Changing a minibinder against a bacterial DUF4265 domain-containing protein

Target, the DUF4265 domain-containing protein: MSEEGLVKVCVELPNHWAINSETFWASPLGVDLYRLENVPFFAYGLSYLDIVRATRGADGILQIQEVVEPSGHRTYRVRFEITERERQEDLLMLLRPFGASLERADSRIVAVDLPPTSDHLGVFDQLDELEAAGYLIFETCQPRVDGSFDDAPDEEESRPPTSADGAGE

Starting binder, 63 residues: RYDIIGTVDYEGRFYYAVRLRYPDGSWGLILVVPREDMSFDYSPEEREEYEELYEEILFRRRQ

Structure prediction before any mutation:
């Protein structure tokens, strides 16, 4: 995609154990509204094609304040434990019948984009099975803290696990 | 070419998370590179190291 007409919007992630911020490309829609044009690689609670409100801080950087209109997309982030590309691609093909789109981020990391029409629970179950078999690990991008795009603070790590999986991190 | 997608503090050192761009306009791989080494001209060993840093910061090992 050409960057013509796109701007950068940013989210601060002070509770993340290593990353401080993430920047997205976004289409301006007017009146402080922007549509995200890439998947989240670190943040939670932000999705491809979400419409967000963002405003410039004192440094001139557009800072994401809130999601105004969720797109319905979800992102699962996968890290393969196996290194052979052909084997990785064979496993990824298992996700395509559920409607998943794939975006490789490096030799082991793939972002799985799930349009609102996809069978996201089918993809989750498939990834969970592959994780149990030792081929990969994965995480969802569901919010960790209500109203925040950041990772959970250490005190909140005591929250009980849910049916979603080991993502209780 | 590359695009900065985030900043990283890891083990007392400052890095950028960057995403490469291919000539056809598609997005390439993500690397986590030290601030002082912002070149496109990495050796294969440096490239692998910076890919591994991205993988390490994204997925802290869980047990």
């Amino acid at each position: 995609m050409s960057e013509e007409g796109l701007v950068k919007v940013c989210v601060e992630l002070p509770n993340h154990w290593a990353i401080n911020s993430e920047t997205f490309w976004a289409s301006p829609l007017g009146v402080d509204l922007y549509r995200l044009e890439n998947v989240p690689f670190f943040a939670y609670g932000l999705s491809y094609l979400d419409i967000v409100r963002a405003t410039r801080g004192a440094d001139g950087i557009l800072q994401i304040q809130e999601v105004v209109e969720p797109s319905g997309h979800r992102t699962y982030r996968v890290r393969f434990e196996i290194t052979e590309r052909e084997r990785q691609e064979d496993l990824l093909m298992l996700l395509r019948p559920f409607g998943a789109s794939l975006e490789r981020a490096d030799s082991r990391i793939v972002a799985v984009d799930l349009p609102p029409t996809s069978d996201h629970l089918g993809v989750f179950d498939q990834l969970d099975e592959l994780e149990a078999a030792g081929y990969l690990i994965f995480e969802t991008c569901q919010p960790r803290v209500d109203g925040s795009f950041d990772d959970a603070p250490d005190e909140e790590e005591s929250r009980p696990p849910t049916s979603a999986d080991g993502a209780g991190e | 070419r590359y695009d900065i997608i985030g900043t990283v503090d890891y083990e007392g050192r400052f890095y950028y998370a960057v995403r490469l761009r291919y000539p056809d306009g598609s997005w390439g791989l993500i690397l986590v590179v030290p601030r002082e080494d912002m070149s496109f001209d990495y050796s294969p060993e440096e490239r692998e190291e910076y890919e591994e840093l991205y993988e390490e910061i994204l997925f802290r090992r869980r047990q």

The binder's first strand pairs with the target's backbone from A18 to T23, and binder I30, on the third strand, pairs with target A105. The binder's helix lies across target W17, F42, D106 and I109. All structures and binding outcomes here are computational estimates, and none has been measured. Each mutant is made from the best design so far, called the incumbent, and compared with it.

1. Q: Do R21K, G28A and E55Q confer improved recognition of the target? A: No, predicted recognition is about the same, and the starting design remains the incumbent. On the second strand, K21 loses the salt bridge that arginine makes with target E3. In the helix, Q55 gives up glutamate's contacts with target D106, S107, R108 and I109, while loop residue 28 only grazes the target in either form. The binder settles into a different position. Removing a negative charge near target D106 may offset the losses, but the three effects cannot be separated.

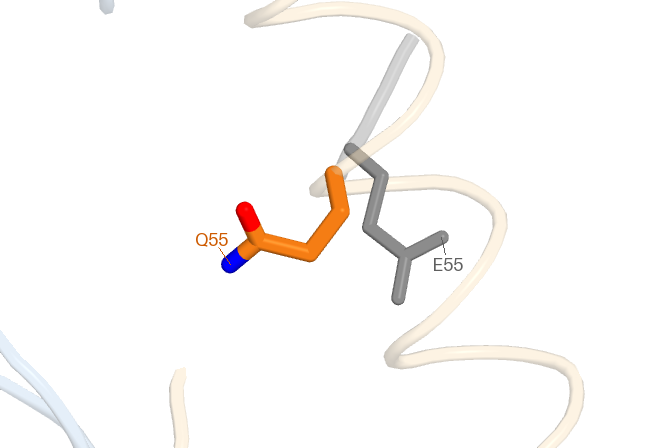
E55Q, with the old binder laid onto the new pose and no target residue near enough to draw; close-ups show old side chains in gray, new ones in orange and target residues in blue. Each close-up shows one of several predicted models, with close polar atoms joined by dashes; some don't hold up in repeat predictions, and the text doesn't count them.

2. Q: Does E51N make this a weaker binder? A: Yes, it is predicted to be weaker, and the change is dropped. Helix residue E51 rests against target D106 and hydrogen-bonds to target S107. Neutralizing an acid next to another acid looks attractive, yet the mutant cannot be placed reliably on the target. Asparagine is shorter and uncharged, so the reach or the carboxylate of glutamate may matter more than the repulsion.

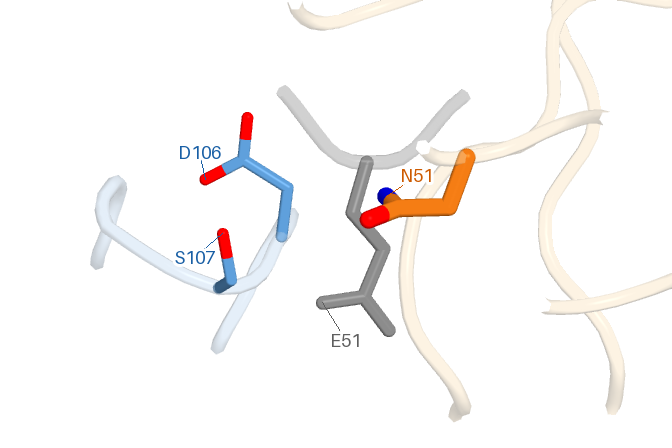
E51N, with target D106 and S107.

3. Q: Do A17F and I30L disrupt association with the target? A: Yes, association is predicted to suffer, so neither is kept. In the incumbent, second-strand A17 touches target F42, and I30 sits against target F41 and A105. The mutant has no dependable modelled arrangement. Phenylalanine may crowd a space that fits alanine, or leucine may support the strand less well than β-branched isoleucine.

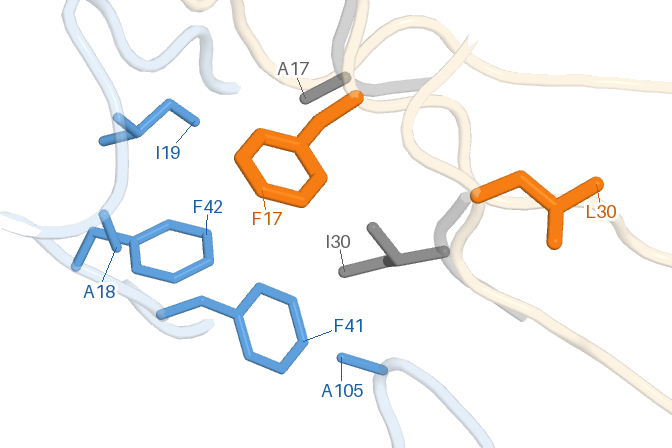
A17F and I30L, with target A18, I19, F41, F42 and A105.

4. Q: Is the L29T, Y54F mutant an improvement over the incumbent? A: Yes, it is a predicted improvement and becomes the incumbent. Loop residue T29 keeps leucine's contact with target D106 but leaves target A105. In the helix, F54 meets the same target residues as tyrosine: F42, A105, D106 and I109. Binder I57 also gains contact with target I19. Shedding a hydroxyl could suit this mostly nonpolar patch, though neither change is tested alone.

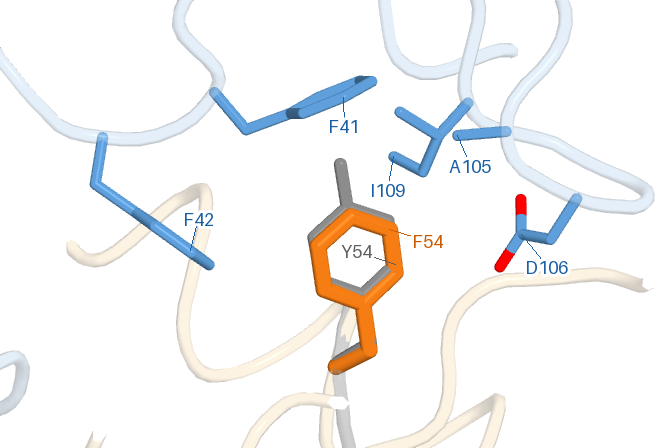
Y54F, with target F41, F42, A105, D106 and I109.

5. Q: Would L58I and R60E strengthen the binder's grip? A: No, the modelled grip weakens, and both are discarded. Helix residue L58 nestles against target F42 and I109, whereas I58 meets target W17 and A18 as the binder moves. Just past the helix, R60 touches target W17 and forms a salt bridge with target E157; E60 does neither. Binder D9 also loses its backbone pairing with target A18. Altered branching at 58 or reversed charge at 60 could be responsible.

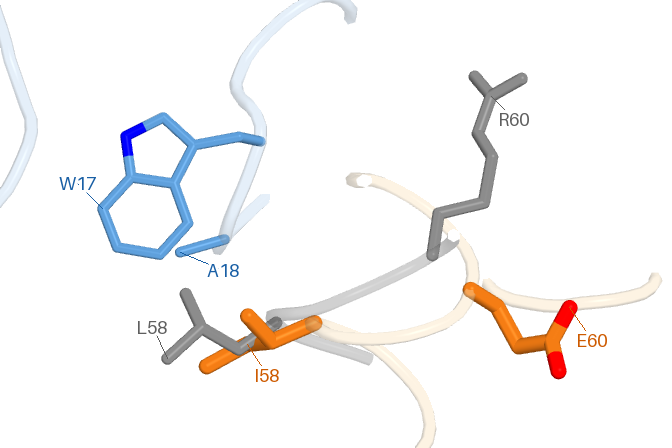
L58I and R60E, with target W17 and A18 and the old binder laid onto the new pose.

6. Q: Do G6A, E11K and T29D improve recognition? A: Yes, computed recognition improves, and all three enter the incumbent. First-strand G6 only skims target S21 and E22, but the methyl of A6 reaches target I19 and F42. Loop residue 11 has no lasting target contact with either charge. D29 touches target A105 as well as D106, and binder I4 adds a backbone hydrogen bond to target T23. Filling a small hydrophobic gap with alanine is a plausible cause, although the credit belongs to the set.

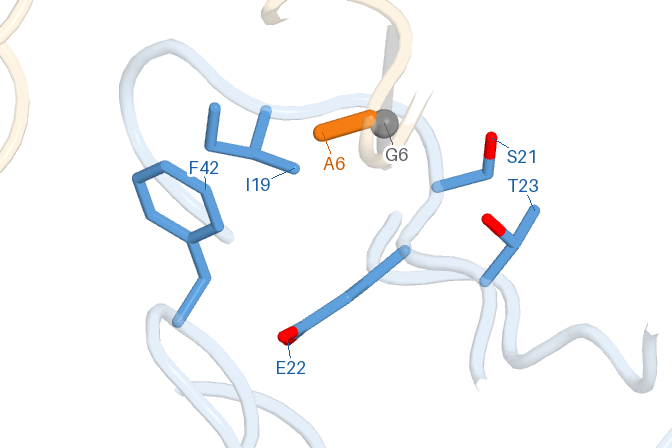
G6A, with target I19, S21, E22, T23 and F42.

7. Q: Does V8A weaken the binder? A: No, predicted binding is equivalent, so the incumbent stays. On the first strand, V8 leans on target A18, while A8 touches target I19 instead. Binder T7 loses a hydrogen bond to target S21, and binder D9 gains one to target N20. Either small nonpolar side chain seems adequate at position 8.

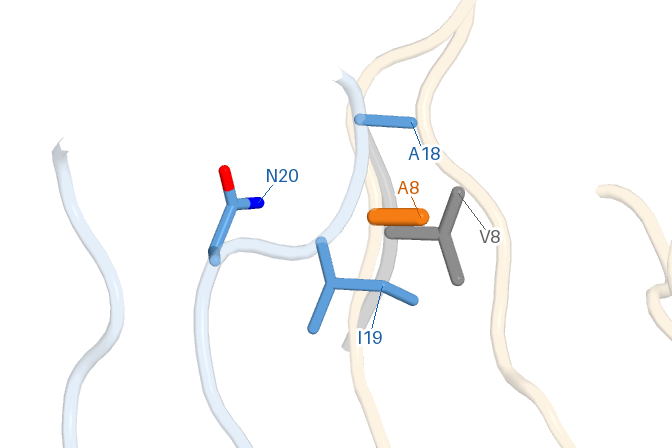
V8A, with target A18, I19 and N20.

8. Q: Does D9R disrupt association? A: No, modelled association is essentially unaffected, and D9 is retained. Both residues pair their backbone with target A18. Arginine adds hydrogen bonds to the backbone of target P14, H16 and I19, to no evident benefit. The cost of ordering and desolvating a long side chain may cancel what those bonds offer.

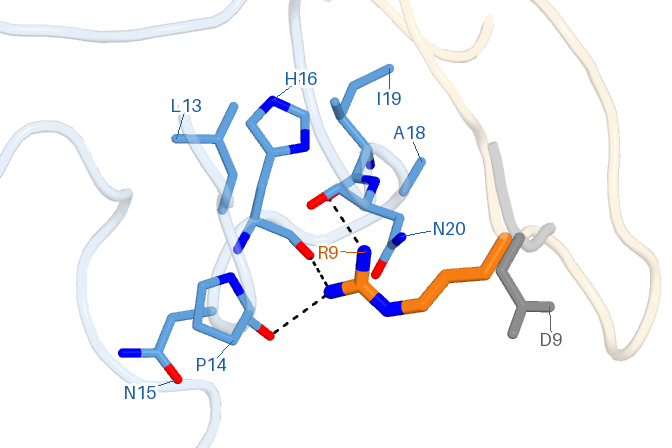
D9R, with target residues including P14, H16, A18 and I19.

9. Q: Is the D9T, R19H mutant an improvement? A: No, it is a predicted step backward and is set aside. T9 preserves the pairing with target A18 and adds a hydrogen bond to target N20. On the second strand, R19 forms a salt bridge with target E103 and hydrogen-bonds to the backbone of target R104. Shorter, mostly neutral H19 merely brushes target E103. Since position 9 tolerates arginine, R19H is the likelier cause, though it is not isolated.

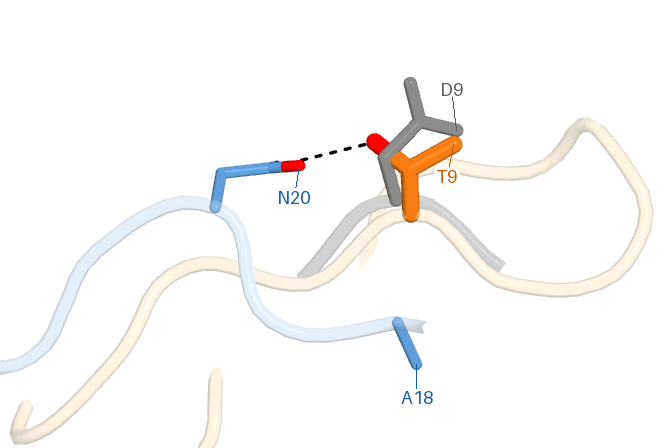
D9T, with target A18 and N20.

10. Q: Would D3N, V8D and L58F strengthen the grip? A: No, the predicted grip is far weaker, and none is kept. The mutant yields no trustworthy complex, so only the old contacts offer clues. Binder D3 forms a salt bridge with target K8 and a hydrogen bond with target W25, and asparagine lacks the charge for that bridge. V8D puts a charge where valine meets target A18, and L58F adds bulk beside target F42 and I109. Any of these could contribute.

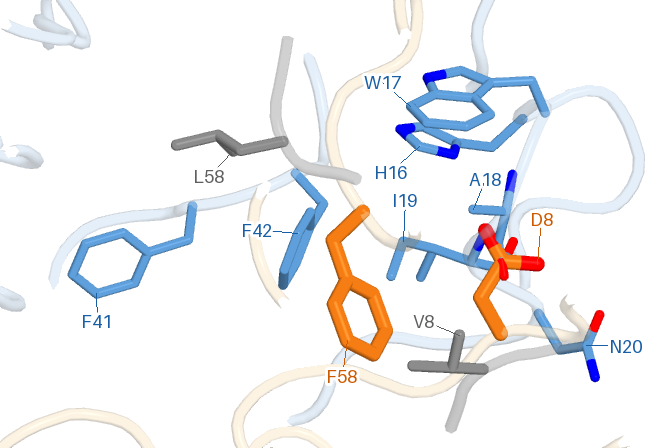
L58F and V8D laid onto the earlier design's pose, with target residues including W17, A18, I19 and F42.

11. Q: Do D29Y and E51D confer better recognition? A: No, computed recognition is much worse, and the incumbent stands. Again the binder cannot be positioned with confidence. Tyrosine may be too large where D29 meets target A105 and D106. D51 keeps the charge of glutamate but may fall short of target S107, whose backbone and side chain both bond to E51. That fits the E51N result, as both replacements are shorter, but here the blame may be shared.

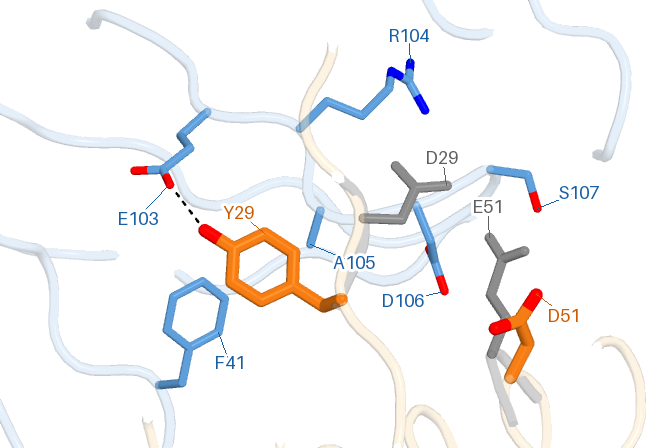
D29Y and E51D, with target F41 and E103 through S107.

12. Q: Does E56Y make the binder weaker? A: Not weaker; it is predicted to be stronger, and the mutant becomes the incumbent. Helix residue E56 hardly reaches target W17, whereas Y56 lies against it. Neighbouring binder I57 regains a backbone hydrogen bond to target W17 and contact with target I19, while leaving target F42. This change is made alone, so the gain is its own, probably because an aromatic ring covers tryptophan better than a carboxylate does.

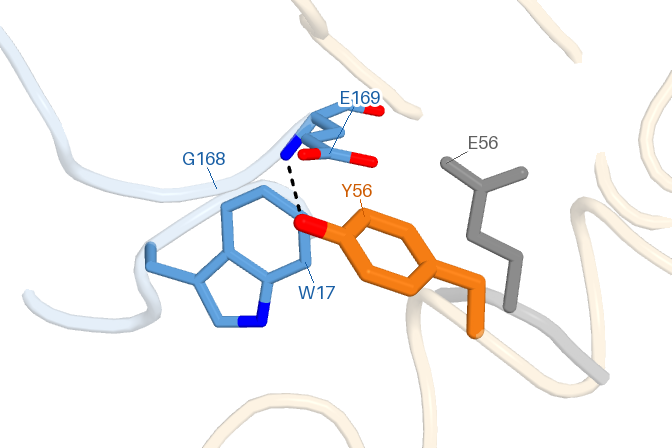
E56Y, with target W17, G168 and E169.

13. Q: Does R62N disrupt association? A: No, predicted association is about the same, and arginine stays. Near the binder's C-terminus, R62 forms a salt bridge with target D151 but also approaches the positive target R144. N62 makes no persistent contact. Attraction and repulsion may roughly cancel, or this tail position may simply contribute little.

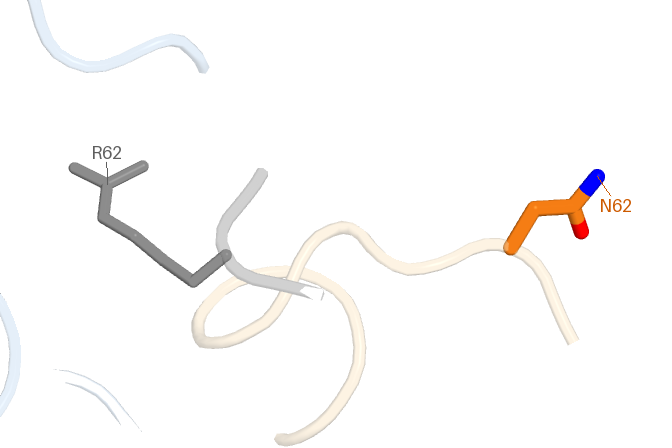
R62N, with the old binder laid onto the new pose and no target residue near enough to draw.

14. Q: Is the D3E, D9Y, R19K mutant an improvement? A: No, it is predicted to be a large step backward and is discarded. E3 keeps the bonds to target K8 and W25, and Y9 still pairs with target A18. K19 retains the salt bridge to target E103 but loses the hydrogen bond to the backbone of target R104, as H19 does. Binder R21 also lets go of target M1. Arginine's guanidinium group may matter at 19, but these modest differences do not explain so large a drop.

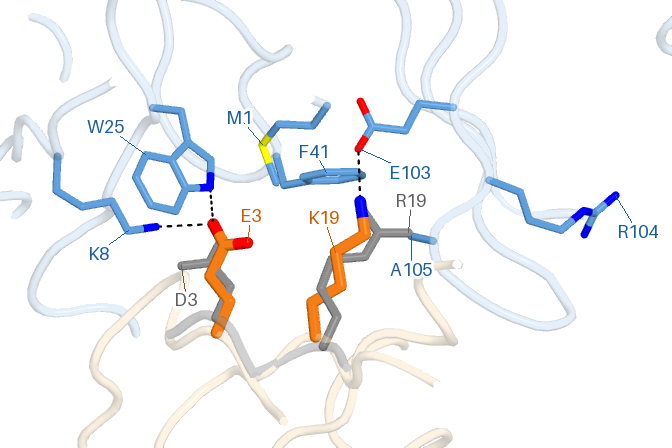
D3E and R19K, with target residues including K8, W25, E103 and R104.

15. Q: Would R60N and R61K strengthen the grip? A: No, modelled binding stays roughly where it is, and neither is adopted. Both positions follow the helix. N60 touches target W17, as arginine does. R61 rests on target W17 and forms a salt bridge with target D151, while K61 only skirts both. These tail contacts of R61 appear dispensable.

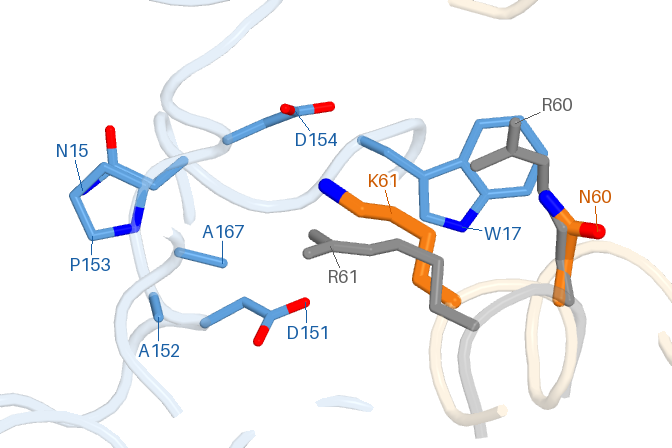
R61K and R60N, with target residues including W17 and D151.

16. Q: Does R61K alone improve recognition? A: No, predicted recognition is unaffected, so R61 remains. Lysine keeps the salt bridge with target D151 this time and gives up the contact with target W17. Binder Y10, Y56, I57 and R60 still cover that tryptophan, which may be why the loss goes unnoticed.

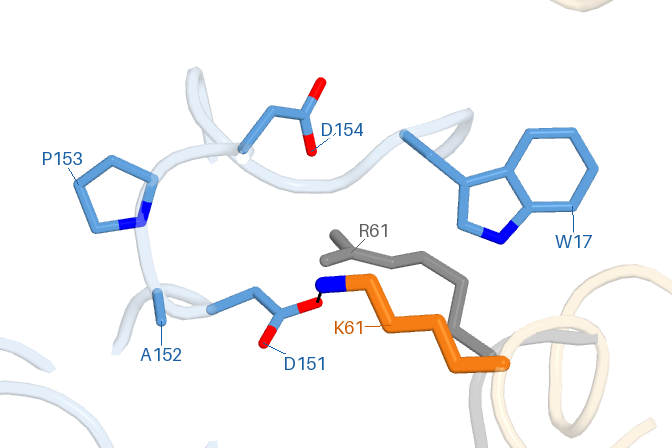
R61K, with target W17 and D151 through D154.

17. Q: Does R60N alone weaken the binder? A: No, it is computed to be equivalent, and the incumbent is unchanged. Asparagine and arginine both touch target W17. A positive charge therefore seems unnecessary at 60, which suggests that the loss with L58I and R60E comes from the isoleucine or from the added negative charge.

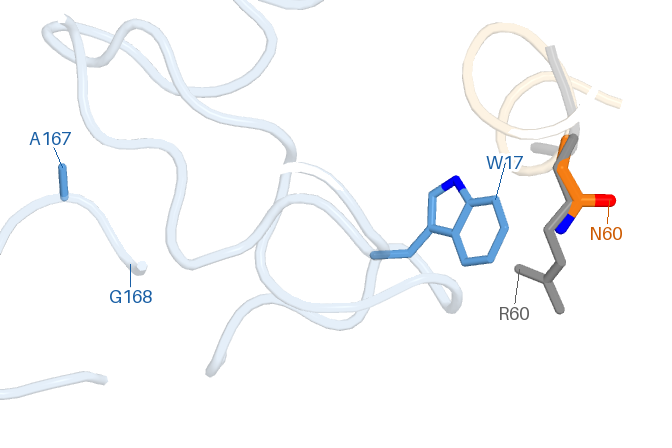
R60N, with target W17, A167 and G168.

The best design carries G6A, E11K, L29D, Y54F and E56Y. It is predicted to bind far better than the start, and its modelled interface is confident.

Final binder: RYDIIATVDYKGRFYYAVRLRYPDGSWGDILVVPREDMSFDYSPEEREEYEELFEYILFRRRQ

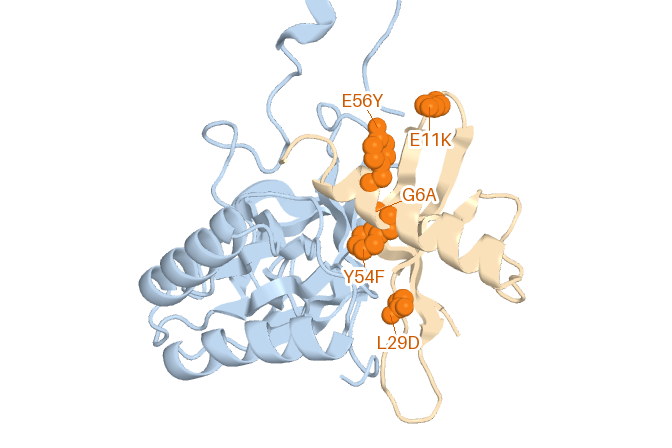
The whole final complex, with the target in pale blue, the binder in pale orange and side chains that differ from the start as orange spheres.

The predictions favor a binder that pairs its first strand with target A18 to T23, pairs I30 with target A105, and covers the nearby hydrophobic surface. That means a small alanine at binder position 6 against target I19 and F42, and F54 and L58 against target F42 and I109. Binder F59, never varied, lies on target R77 to R79 and I137 to E139. The clearest single gain comes from an aromatic residue at binder 56, against target W17.

Among polar contacts, the predictions favor keeping binder D3 beside target K8 and W25, arginine at 19 for target E103 and R104, and full-length glutamate at 51 for target S107. Binder position 8 accepts valine or alanine, position 9 accepts aspartate or arginine, and 60 to 62 tolerate modest polar swaps. Avoid shortening binder E51. On the weaker evidence of combined changes, also avoid replacing binder R19, I30 or L58, adding bulk at 17 or 29, and placing acids at 8 or 60.